# An antibody Fv against the mRNA interferase MazF

The starting design is an antibody Fv modelled against MazF, a bacterial toxin that cleaves RNA. Its VH loops lie along an exposed strand of the target, while VL meets the neighbouring loops.

MazF sequence: MSWRRFDIYLVNPEAALAEGHKGRPCVIVSPDEMNVQINTVIVAPLTTRGRAYPTRIPCHVAGKDSFIVLDQLRTVEKSRLTRRLGRLPQPSQVLLLEALAELFAE

Starting Fv: VH: EVQLVQSGAEVKKPGSSVKVSCKASGYTFNDLLMHWVRQAPGQGLEWIGEISHLEGITNYNQKFKDRATLTVDKSTSTAYMELSSLRSEDTAVYYCARVSPNLSKGGGFAIWGQGTLVTVSS VL: DIQMTQSPSSVSASVGDRVTITCKASQGIGDNLAWYQQKPGKSPKLLIYAAGNLESGVPSRFSDSGSGTDFTLTISSLQPEDFATYFCQQAGPESSTFGGGTKVEIK

Here is the predicted structure of the unmutated complex.
């Protein structure tokens, strides 16, 4: 099953063809029902650098402390998801959903 | 440093099954997929499938879907590949493989087990 | 499934030669291509990932070019340690496929 919520993918930037072809690790945040119906998914980047913001959720992935960057949500075409890398750990899934709910609350 | 250590060589009869193990040593990355690849003597590489250690969710090459079973034991950081209804064509070296823990380098398999030779003969 | 057609199946070359290996995908794969080197009795070794990105520790004489469907690995000046078999790989979200391999032999 492809394009599941909380799966981590290597995502190509649209402009990568002009520069180094370096993908960026991203987490699928859109629900599975949406992901199966349309040609795009909503992703949040993972980063090991930067500083704390309310929209940057701490997580531990692949032996490294990282942030899920909710202030950089973006819709990407499925063709830009090049390799499935892994899956966000369950405690981080809970934190991610709580943060998304808070972000969009009234 | 992450190393992948596989079980030893096996000799099997047609119609039987084989189960190859792959243990991560050093540091385990349960949130990353484990991939399985085989190589028949003198031939190319063939992807069998992938499994998530966290949830045991699998994705198989359609060629192997009916005969291959990938599993994990999280308590021992060990992945398993079982192939049933063996034929002589299944004689190959079986590898486990992973992407780099540096996720931006996840475009290729940077970490490989040493390989497990499975010989199927009557 | 995406088929990867690799050519030639073998090449005989001398130290110092320029060697070119090609891979063709049955449909567009963007930059989702990797190259591996494999010596007899050893596991594959990643050389290049995501088309154009050299893995750490890989000599600069290795390069690749192409995007979409046609890809090329080039060894600009062959060294004794480069005699091996080379494979391309496309890695999609649902499956992964390898080329048939190219054996680079000493002339």
């Amino acid at each position: 099953m492809s394009w599941r919520r909380f799966d981590i993918y290597l995502v190509n930037p649209e402009a990568a063809l002009a520069e180094g072809h370096k993908g960026r690790p991203c987490v699928i945040v859109s629900p599975d029902e949406m992901n199966v119906q349309i040609n795009t998914v909503i992703v949040a980047p993972l980063t090991t650098r930067g500083r704390a913001y309310p929209t940057r959720i701490p997580c531990h992935v692949a032996g490294k402390d990282s942030f899920i960057v909710l202030d950089q949500l973006r819709t990407v075409e499925k063709s830009r998801l090049t390799r499935r890398l892994g899956r966000l750990p369950q405690p981080s899934q809970v934190l991610l959903l709580e943060a998304l709910a808070e972000l969009f609350a009234e | 440093e992450v190393q992948l250590v596989q079980s030893g060589a096996e000799v099997k009869k047609p119609g039987s099954s084989v189960k190859v193990s792959c243990k991560a040593s050093g540091y385990t990355f349960n949130d990353l997929l484990m991939h399985w690849v085989r190589q028949a003597p003198g031939q190319g590489l063939e992807w069998i499938g992938e499994i998530s250690h966290l949830e045991g969710i699998t994705n198989y090459n359609q060629k192997f879907k009916d005969r291959a079973t990938l599993t994990v034991d999280k308590s021992t950081s060990t992945a398993y590949m079982e192939l049933s209804s063996l034929r002589s064509e299944d004689t190959a070296v079986y590898y486990c493989a992973r992407v780099s823990p540096n996720l931006s380098k996840g475009g290729g398999f940077a970490i490989w087990g040493q390989g497990t030779l499975v010989t199927v003969s009557s | 499934d995406i088929q990867m057609t690799q050519s030639p199946s073998s090449v005989s070359a001398s130290v110092g030669d320029r060697v070119t290996i090609t891979c063709k995908a049955s449909q567009g794969i963007g930059d989702n291509l990797a190259w591996y080197q494999q010596k007899p009795g050893k596991s594959p070794k990643l050389l290049i990932y995501a088309a154009g990105n050299l893995e750490s520790g890989v000599p600069s004489r290795f390069s690749d070019s192409g995007s979409g469907t046609d890809f090329t690995l080039t060894i600009s000046s062959l060294q004794p340690e480069d005699f091996a078999t080379y494979f391309c790989q496309q890695a999609g979200p649902e499956s992964s496929t390898f080329g048939g391999g190219t054996k680079v032999e000493i002339k």

Every statement about binding here comes from evaluating the interfaces of predicted structures, so neither structures nor outcomes are measured. Residues are numbered sequentially along each chain, not by an antibody scheme.

VH Leu33 and VH Asp31 form main-chain hydrogen bonds with MazF Leu85 and Arg87, respectively. In CDR-H2, VH Glu50 pairs with MazF Arg84, and VH Glu55 with MazF Arg4 and Arg87. CDR-H3 covers MazF Pro25, Arg83 and Leu85, and VL reaches MazF Ser2, Tyr9, His21 and Thr82. Each step is compared with the parent sequence, meaning the best design up to that point.

## CDR-H2 and CDR-H3 around the MazF arginines

Step 1 makes the replacement VH E55Y, and predicted binding is greatly reduced. In the parent sequence, VH Glu55 forms salt bridges with MazF Arg4 and Arg87 and rests against the latter. The variant cannot be placed reliably on the target. Tyrosine is bulky and neutral, so the loss probably reflects the removal of a negative charge from between these arginines.

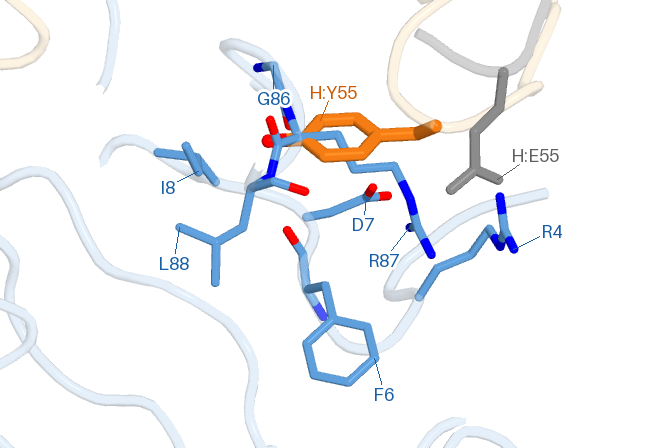
VH E55Y overlaid on the parent pose near MazF Arg4 and Arg87, with the old side chain gray, the new one orange and target residues blue. Dashes in these pictures mark polar contacts in a single prediction; a bond that most other predictions lack is treated as absent in the text.

In step 2, VH G107Q brings a large predicted loss. VH Gly107 hydrogen-bonds through its backbone to MazF Arg83, and the glutamine variant has no dependable pose. Glutamine could in principle make the same bond, so that contact does not explain the result. Its polar amide may be poorly suited to the surface near MazF Leu10 and Leu85.

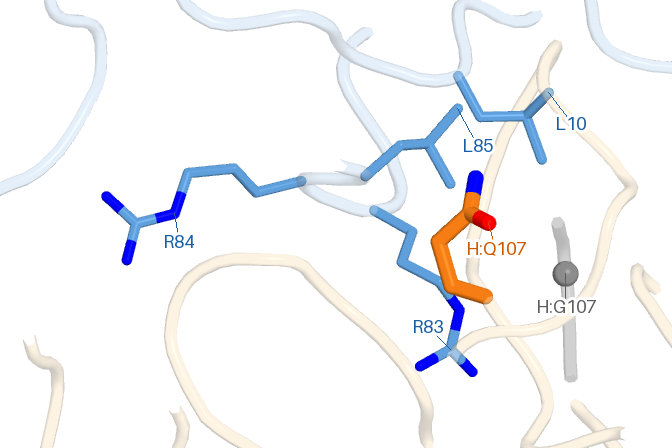
VH G107Q superimposed on the parent pose, with MazF Leu10, Arg83, Arg84 and Leu85.

Step 3 combines VH E55Q, VH L103M and VL P93E, and predicted affinity decreases sharply. Glutamine lacks the charge that VH Glu55 offers MazF Arg4 and Arg87. Methionine alters the side chain lying on MazF Pro25 and Leu85, and glutamate puts a charge where VL Pro93 meets MazF Tyr9. The modelled complex is uncertain, and the loss cannot be assigned to any one replacement.

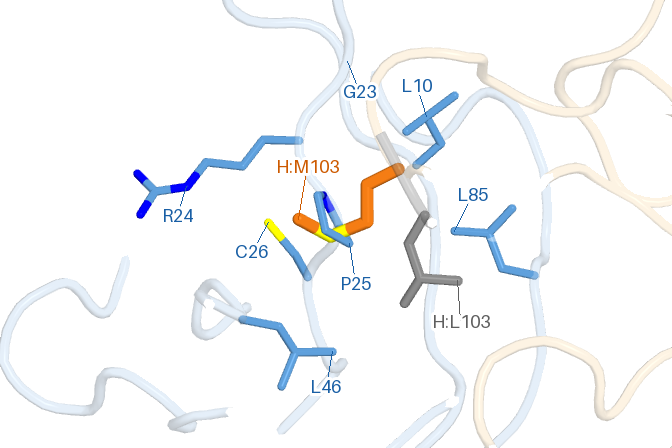
VH L103M laid onto the parent pose beside MazF Leu10, Pro25, Leu46 and Leu85.

VH V99F, in step 4, is predicted to diminish binding. VH Val99 sits against MazF Leu85, whereas the placement of the variant is too doubtful to read contacts from. Both side chains are hydrophobic, which suggests that the ring is too large for this spot at the base of CDR-H3.

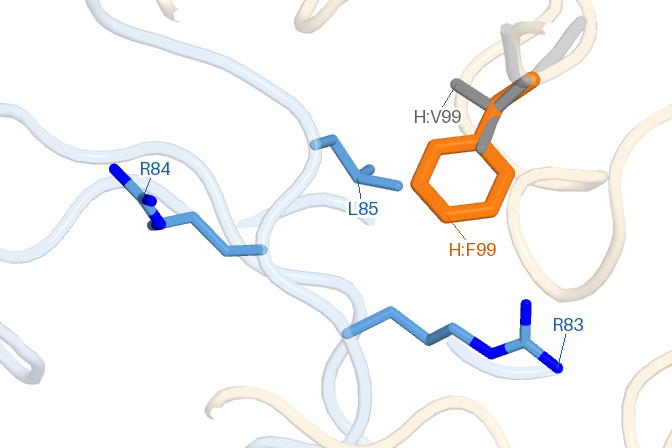
VH V99F with MazF Arg83, Arg84 and Leu85.

Step 5 makes VH E55D, and predicted binding is improved. Aspartate keeps the salt bridges to MazF Arg4 and Arg87, although it no longer lies against Arg87. Elsewhere, VH Pro101 gains contact with MazF Ala62 and VL Pro93 with MazF Thr82, while VL Asn32 loses its hydrogen bond to that threonine's backbone. The shorter acid may hold the same charge in place with less flexibility, a reading consistent with the losses in the neutral tyrosine and glutamine variants. VH E55D is carried forward.

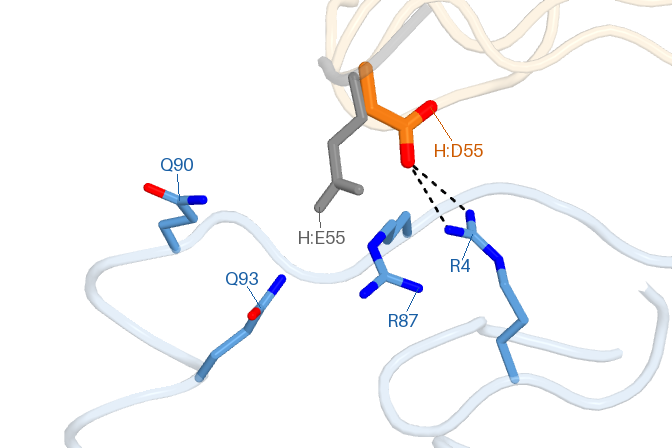
VH E55D with MazF Arg4, Arg87, Gln90 and Gln93.

## CDR-H1, CDR-H3 and the VL edge

With VH L33K in step 6, the Fv is predicted to bind far more weakly. VH Leu33 lies across MazF Arg84, Leu85 and Gly86 and pairs its backbone with that of Leu85. No convincing arrangement emerges for the variant. Lysine would trade a compact hydrophobic contact for a positive charge next to MazF Arg84, which plausibly unsettles the backbone pairing too.

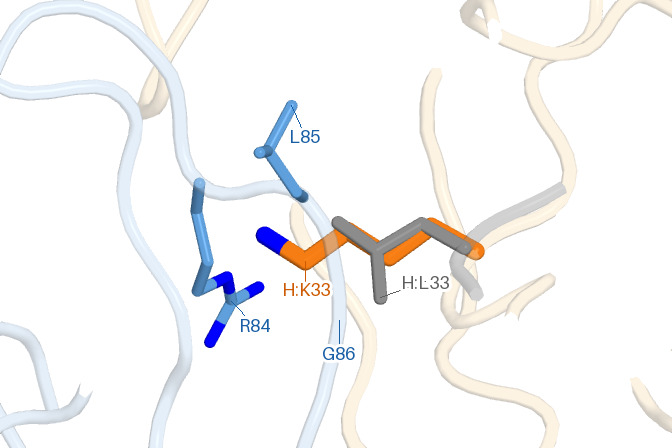
VH L33K overlaid on the parent pose along MazF Arg84, Leu85 and Gly86.

Step 7 introduces VH D31L, VH G108D and VL A91N, for a large predicted loss. VH Asp31 contacts MazF Val61 and Pro89 and hydrogen-bonds to the backbones of MazF Ala62 and Arg87. Leucine cannot supply the side-chain bond to Ala62. VH Gly108 only grazes MazF Arg83, and VL Ala91 is just within reach of MazF Thr82 and Arg83, so larger polar residues might crowd these sites. Without a trustworthy pose, these possibilities remain open.

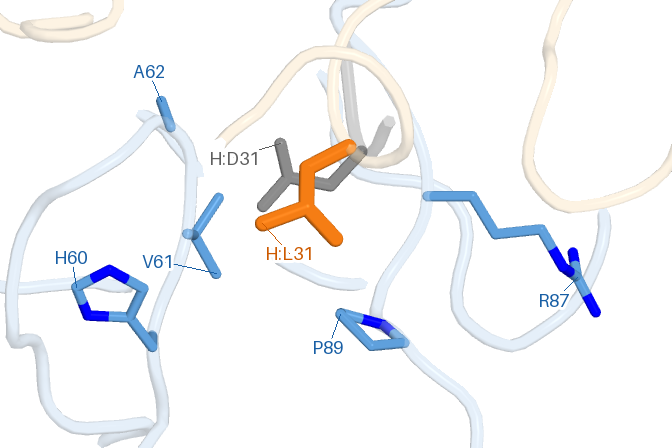
VH D31L placed on the parent pose among MazF Val61, Ala62, Arg87 and Pro89.

In step 8, VH L33S, VH N102G and VH G107A together greatly reduce predicted binding. Serine removes most of the surface that VH Leu33 presents to MazF Arg84 through Gly86. In this parent sequence, VH Asn102 has only marginal contact with MazF Lys64, as does VH Gly107 with MazF Leu10 and Arg83. The variant's position on the target is unresolved. A need for leucine at VH position 33 would agree with step 6, but the other replacements may contribute.

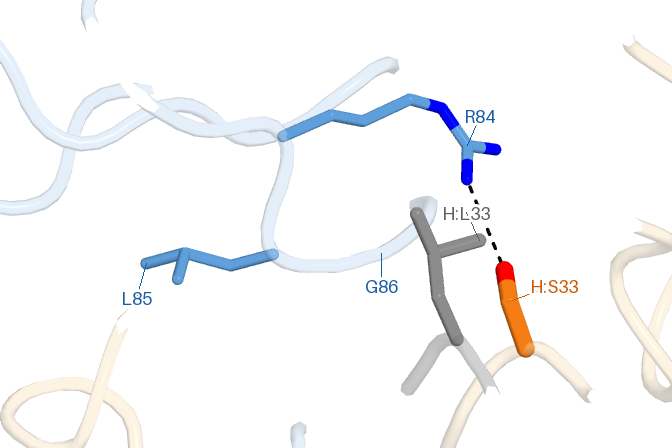
VH L33S beside MazF Arg84, Leu85 and Gly86.

Step 9 joins VH L103F with VL D31N and VL N53K, and predicted affinity falls steeply. At this point VH Leu103 rests on MazF Pro25 and Leu85, VL Asp31 hydrogen-bonds to MazF Asn12, and VL Asn53 lies against MazF Lys22. The variant yields no reliable complex. Phenylalanine might overfill the leucine's site, and the new lysine might repel MazF Lys22, but neither effect is isolated.

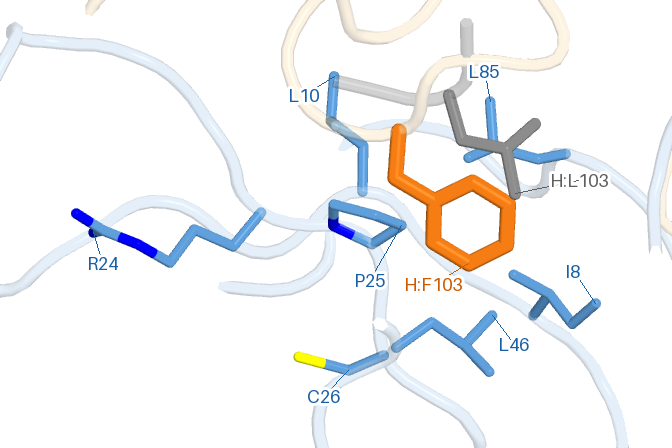
VH L103F superimposed on the parent pose near MazF Leu10, Pro25, Leu46 and Leu85.

## CDR-H2 and the rim of the site

Step 10 makes VH I57D, which is predicted to boost binding. VH Ile57 only brushes MazF Arg4 in the parent sequence. Aspartate settles against that residue and forms salt bridges with it and with MazF Arg84, while VH Pro101 loses its contact with MazF Ala62. The gain likely comes from exchanging an underused hydrophobic group for a charge that complements the arginine cluster. VH I57D joins VH E55D in the parent sequence.

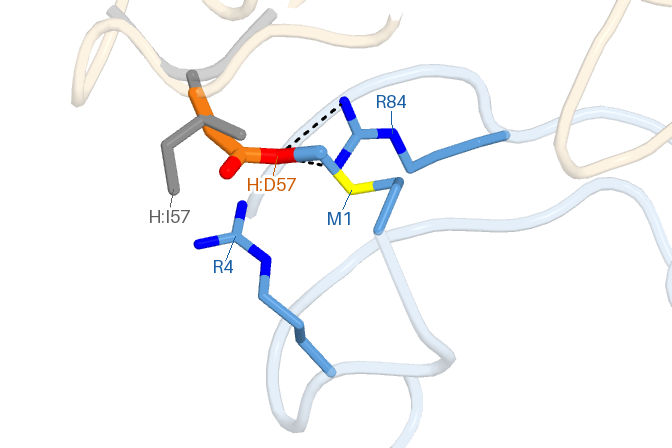
VH I57D with MazF Met1, Arg4 and Arg84.

Step 11 combines VH L54E, VH G107L and VL D31N, and the Fv is predicted to bind more tightly. VH Glu54 keeps the leucine's contact with MazF Arg87, extends to MazF Pro89 and hydrogen-bonds to the backbone of MazF Gln90. VH Leu107 retains the backbone bond to MazF Arg83 that glycine makes in this parent and adds hydrophobic contact with MazF Leu10. VL Asp31, now bonded to MazF His21, becomes an asparagine that bonds to that residue's backbone and to MazF Asn12. Elsewhere, VL Tyr49 meets MazF Lys22, and VH Val99 loses contact with MazF Leu85.

Each replacement has a plausible benefit, so none can take the credit alone. The result does show that VH position 107 can hold a sizeable side chain in this setting, and that VL D31N, also present in step 9, is compatible with a predicted gain. All three replacements are carried forward.

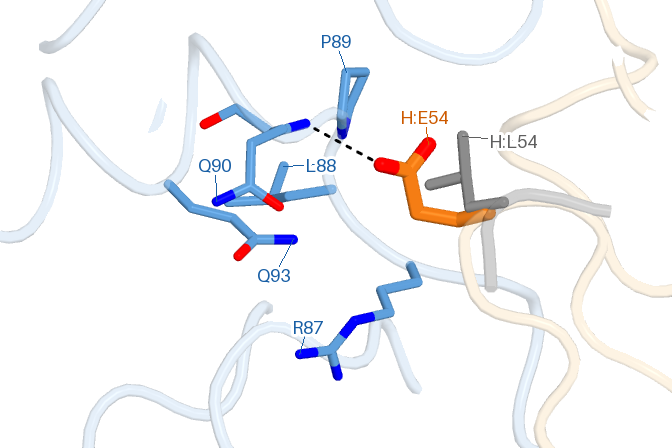
VH L54E alongside MazF Arg87, Leu88, Pro89 and Gln90.

VH N102D, in step 12, leaves predicted binding essentially unchanged. Asparagine and aspartate alike make only glancing contact with MazF Lys64, and no salt bridge forms. An acid apparently gains little from merely being near a basic residue. The parent sequence keeps VH Asn102.

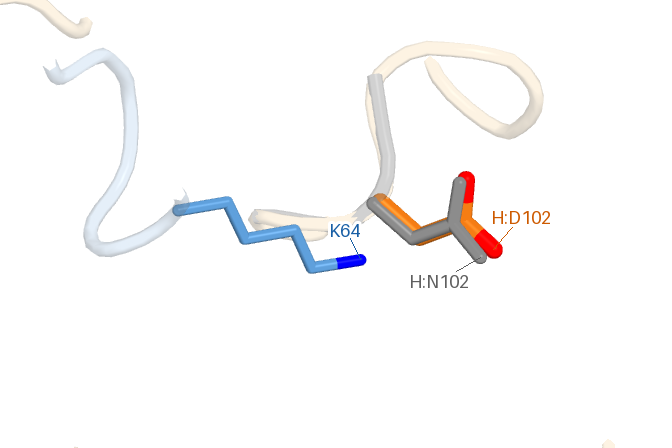
VH N102D near MazF Lys64.

Step 13 makes VH S52D, and predicted binding is strongly reduced. VH Ser52 scarcely reaches MazF Arg4 and Arg87. Aspartate gains a salt bridge to the first and lies against the second, but it also comes close to the negative charge of MazF Asp7, and VH Glu54 loses contact with MazF Pro89. Repulsion, perhaps compounded by crowding in an already acidic loop, seems to outweigh the new salt bridge. Serine stays.

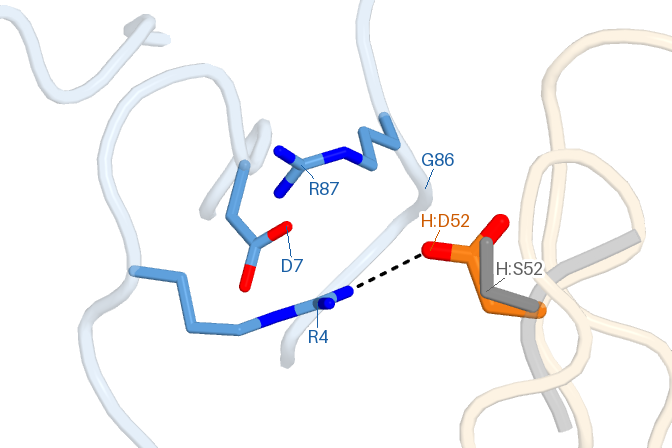
VH S52D among MazF Arg4, Asp7, Gly86 and Arg87.

## CDR-H3 against MazF Pro25, Arg83 and Leu10

With VH S104Y in step 14, predicted affinity stays about level. VH Ser104 skims MazF Leu10, Lys22, Gly23 and Pro25, while tyrosine makes fuller contact with MazF Arg24 and Pro25. The contacts do not explain why the added surface brings no benefit. The replacement is not kept.

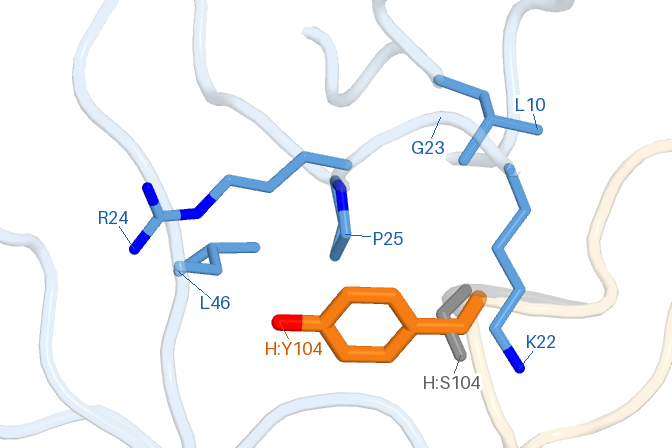
VH S104Y with MazF Lys22, Gly23, Arg24 and Pro25.

Step 15, VH F109W, gives a predicted loss. VH Phe109 lies against MazF Arg83, but tryptophan hardly engages it. The larger ring probably cannot adopt the same position beside the arginine, so phenylalanine remains.

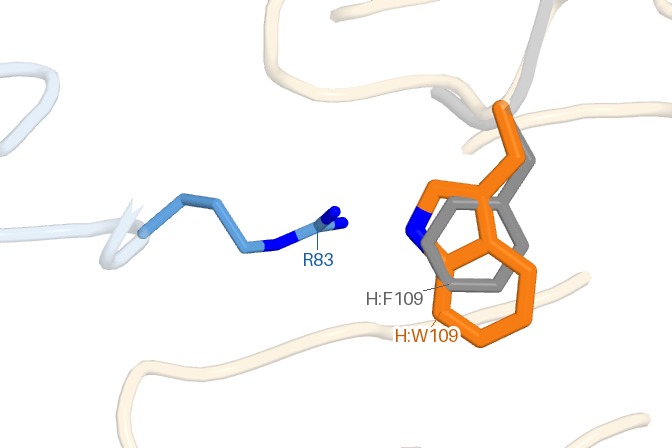
VH F109W next to MazF Arg83.

In step 16, VH L107I makes no appreciable difference to predicted binding. Isoleucine preserves the contact with MazF Leu10 and rests against MazF Arg83, but the backbone hydrogen bonds from VH positions 106 and 107 to that arginine disappear. VL Ala91 gains contact with MazF Arg83, and VH Asp55 with MazF Arg87. The added packing may offset the lost bonds. The parent sequence retains leucine.

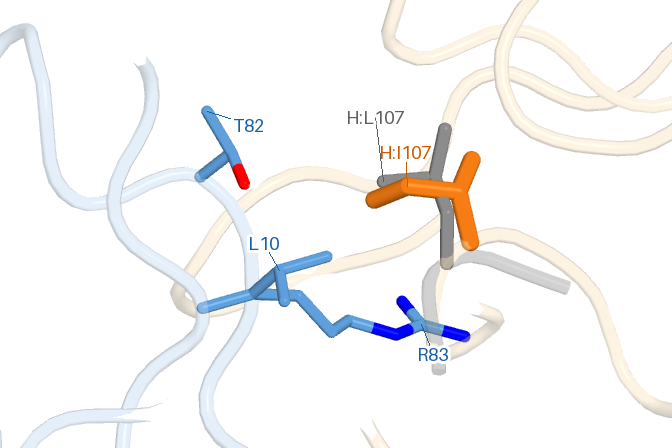
VH L107I with MazF Leu10, Thr82 and Arg83.

## CDR-H1 beside MazF Val61 and Pro89

Step 17 makes VH D31E, and predicted binding is about the same. Glutamate keeps the contacts with MazF Val61 and Pro89 and the main-chain bond with MazF Arg87, but loses the hydrogen bond to the backbone of MazF Ala62. VH Glu54 picks up MazF Leu88, while VL Tyr49 parts from MazF Lys22. The bond to MazF Ala62 therefore appears dispensable when the other contacts hold. VH Asp31 is retained.

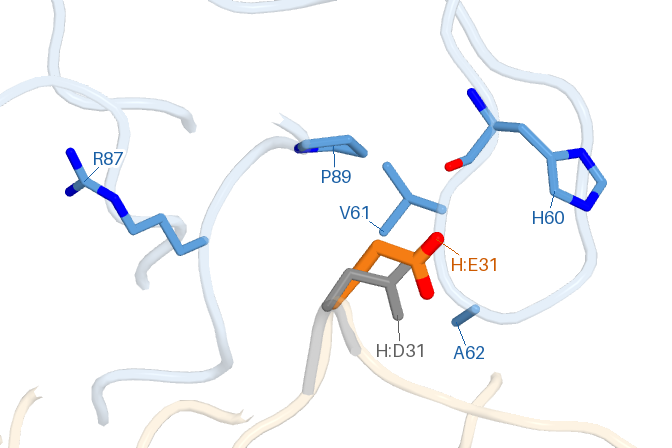
VH D31E among MazF Val61, Ala62, Arg87 and Pro89.

## The whole interface

The best design of the series is the one from step 11, carrying VH L54E, E55D, I57D and G107L together with VL D31N. Its predicted binding is greatly improved over the start, and its interface is modelled with confidence.

Final Fv: VH: EVQLVQSGAEVKKPGSSVKVSCKASGYTFNDLLMHWVRQAPGQGLEWIGEISHEDGDTNYNQKFKDRATLTVDKSTSTAYMELSSLRSEDTAVYYCARVSPNLSKGLGFAIWGQGTLVTVSS VL: DIQMTQSPSSVSASVGDRVTITCKASQGIGNNLAWYQQKPGKSPKLLIYAAGNLESGVPSRFSDSGSGTDFTLTISSLQPEDFATYFCQQAGPESSTFGGGTKVEIK

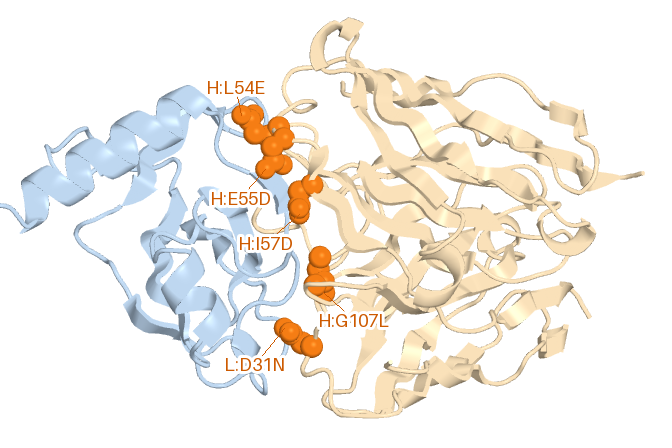
The whole final complex, with MazF pale blue, the Fv pale orange and the side chains that differ from the start as orange spheres.

The predictions favor an acidic CDR-H2 facing MazF Arg4, Arg84 and Arg87. Aspartates at VH positions 55 and 57 have the clearest support, since each improves predicted binding as a single replacement, and they work alongside VH Glu50. Next to them, VH Leu33 and an aspartate or glutamate at VH position 31 pair their backbones with the target strand.

On the adjoining surface, the favored side chains are hydrophobic: VH Leu103 on MazF Pro25 and Leu85, leucine or isoleucine at VH position 107 on MazF Leu10, and VH Phe109 on MazF Arg83. VH Glu54 and VL Asn31 supply hydrogen bonds at the edges, though their support comes only from a combined step.

The predictions argue against losing the charge at VH position 55, putting lysine at VH position 33 or glutamine at VH position 107, and enlarging VH Val99 or VH Phe109 to a bulkier aromatic residue. The single replacements at VH positions 102 and 104 matter little. Added negative charge is favored where it reaches the target's arginines without meeting another acid, so VH position 52, beside MazF Asp7, is best left small and neutral.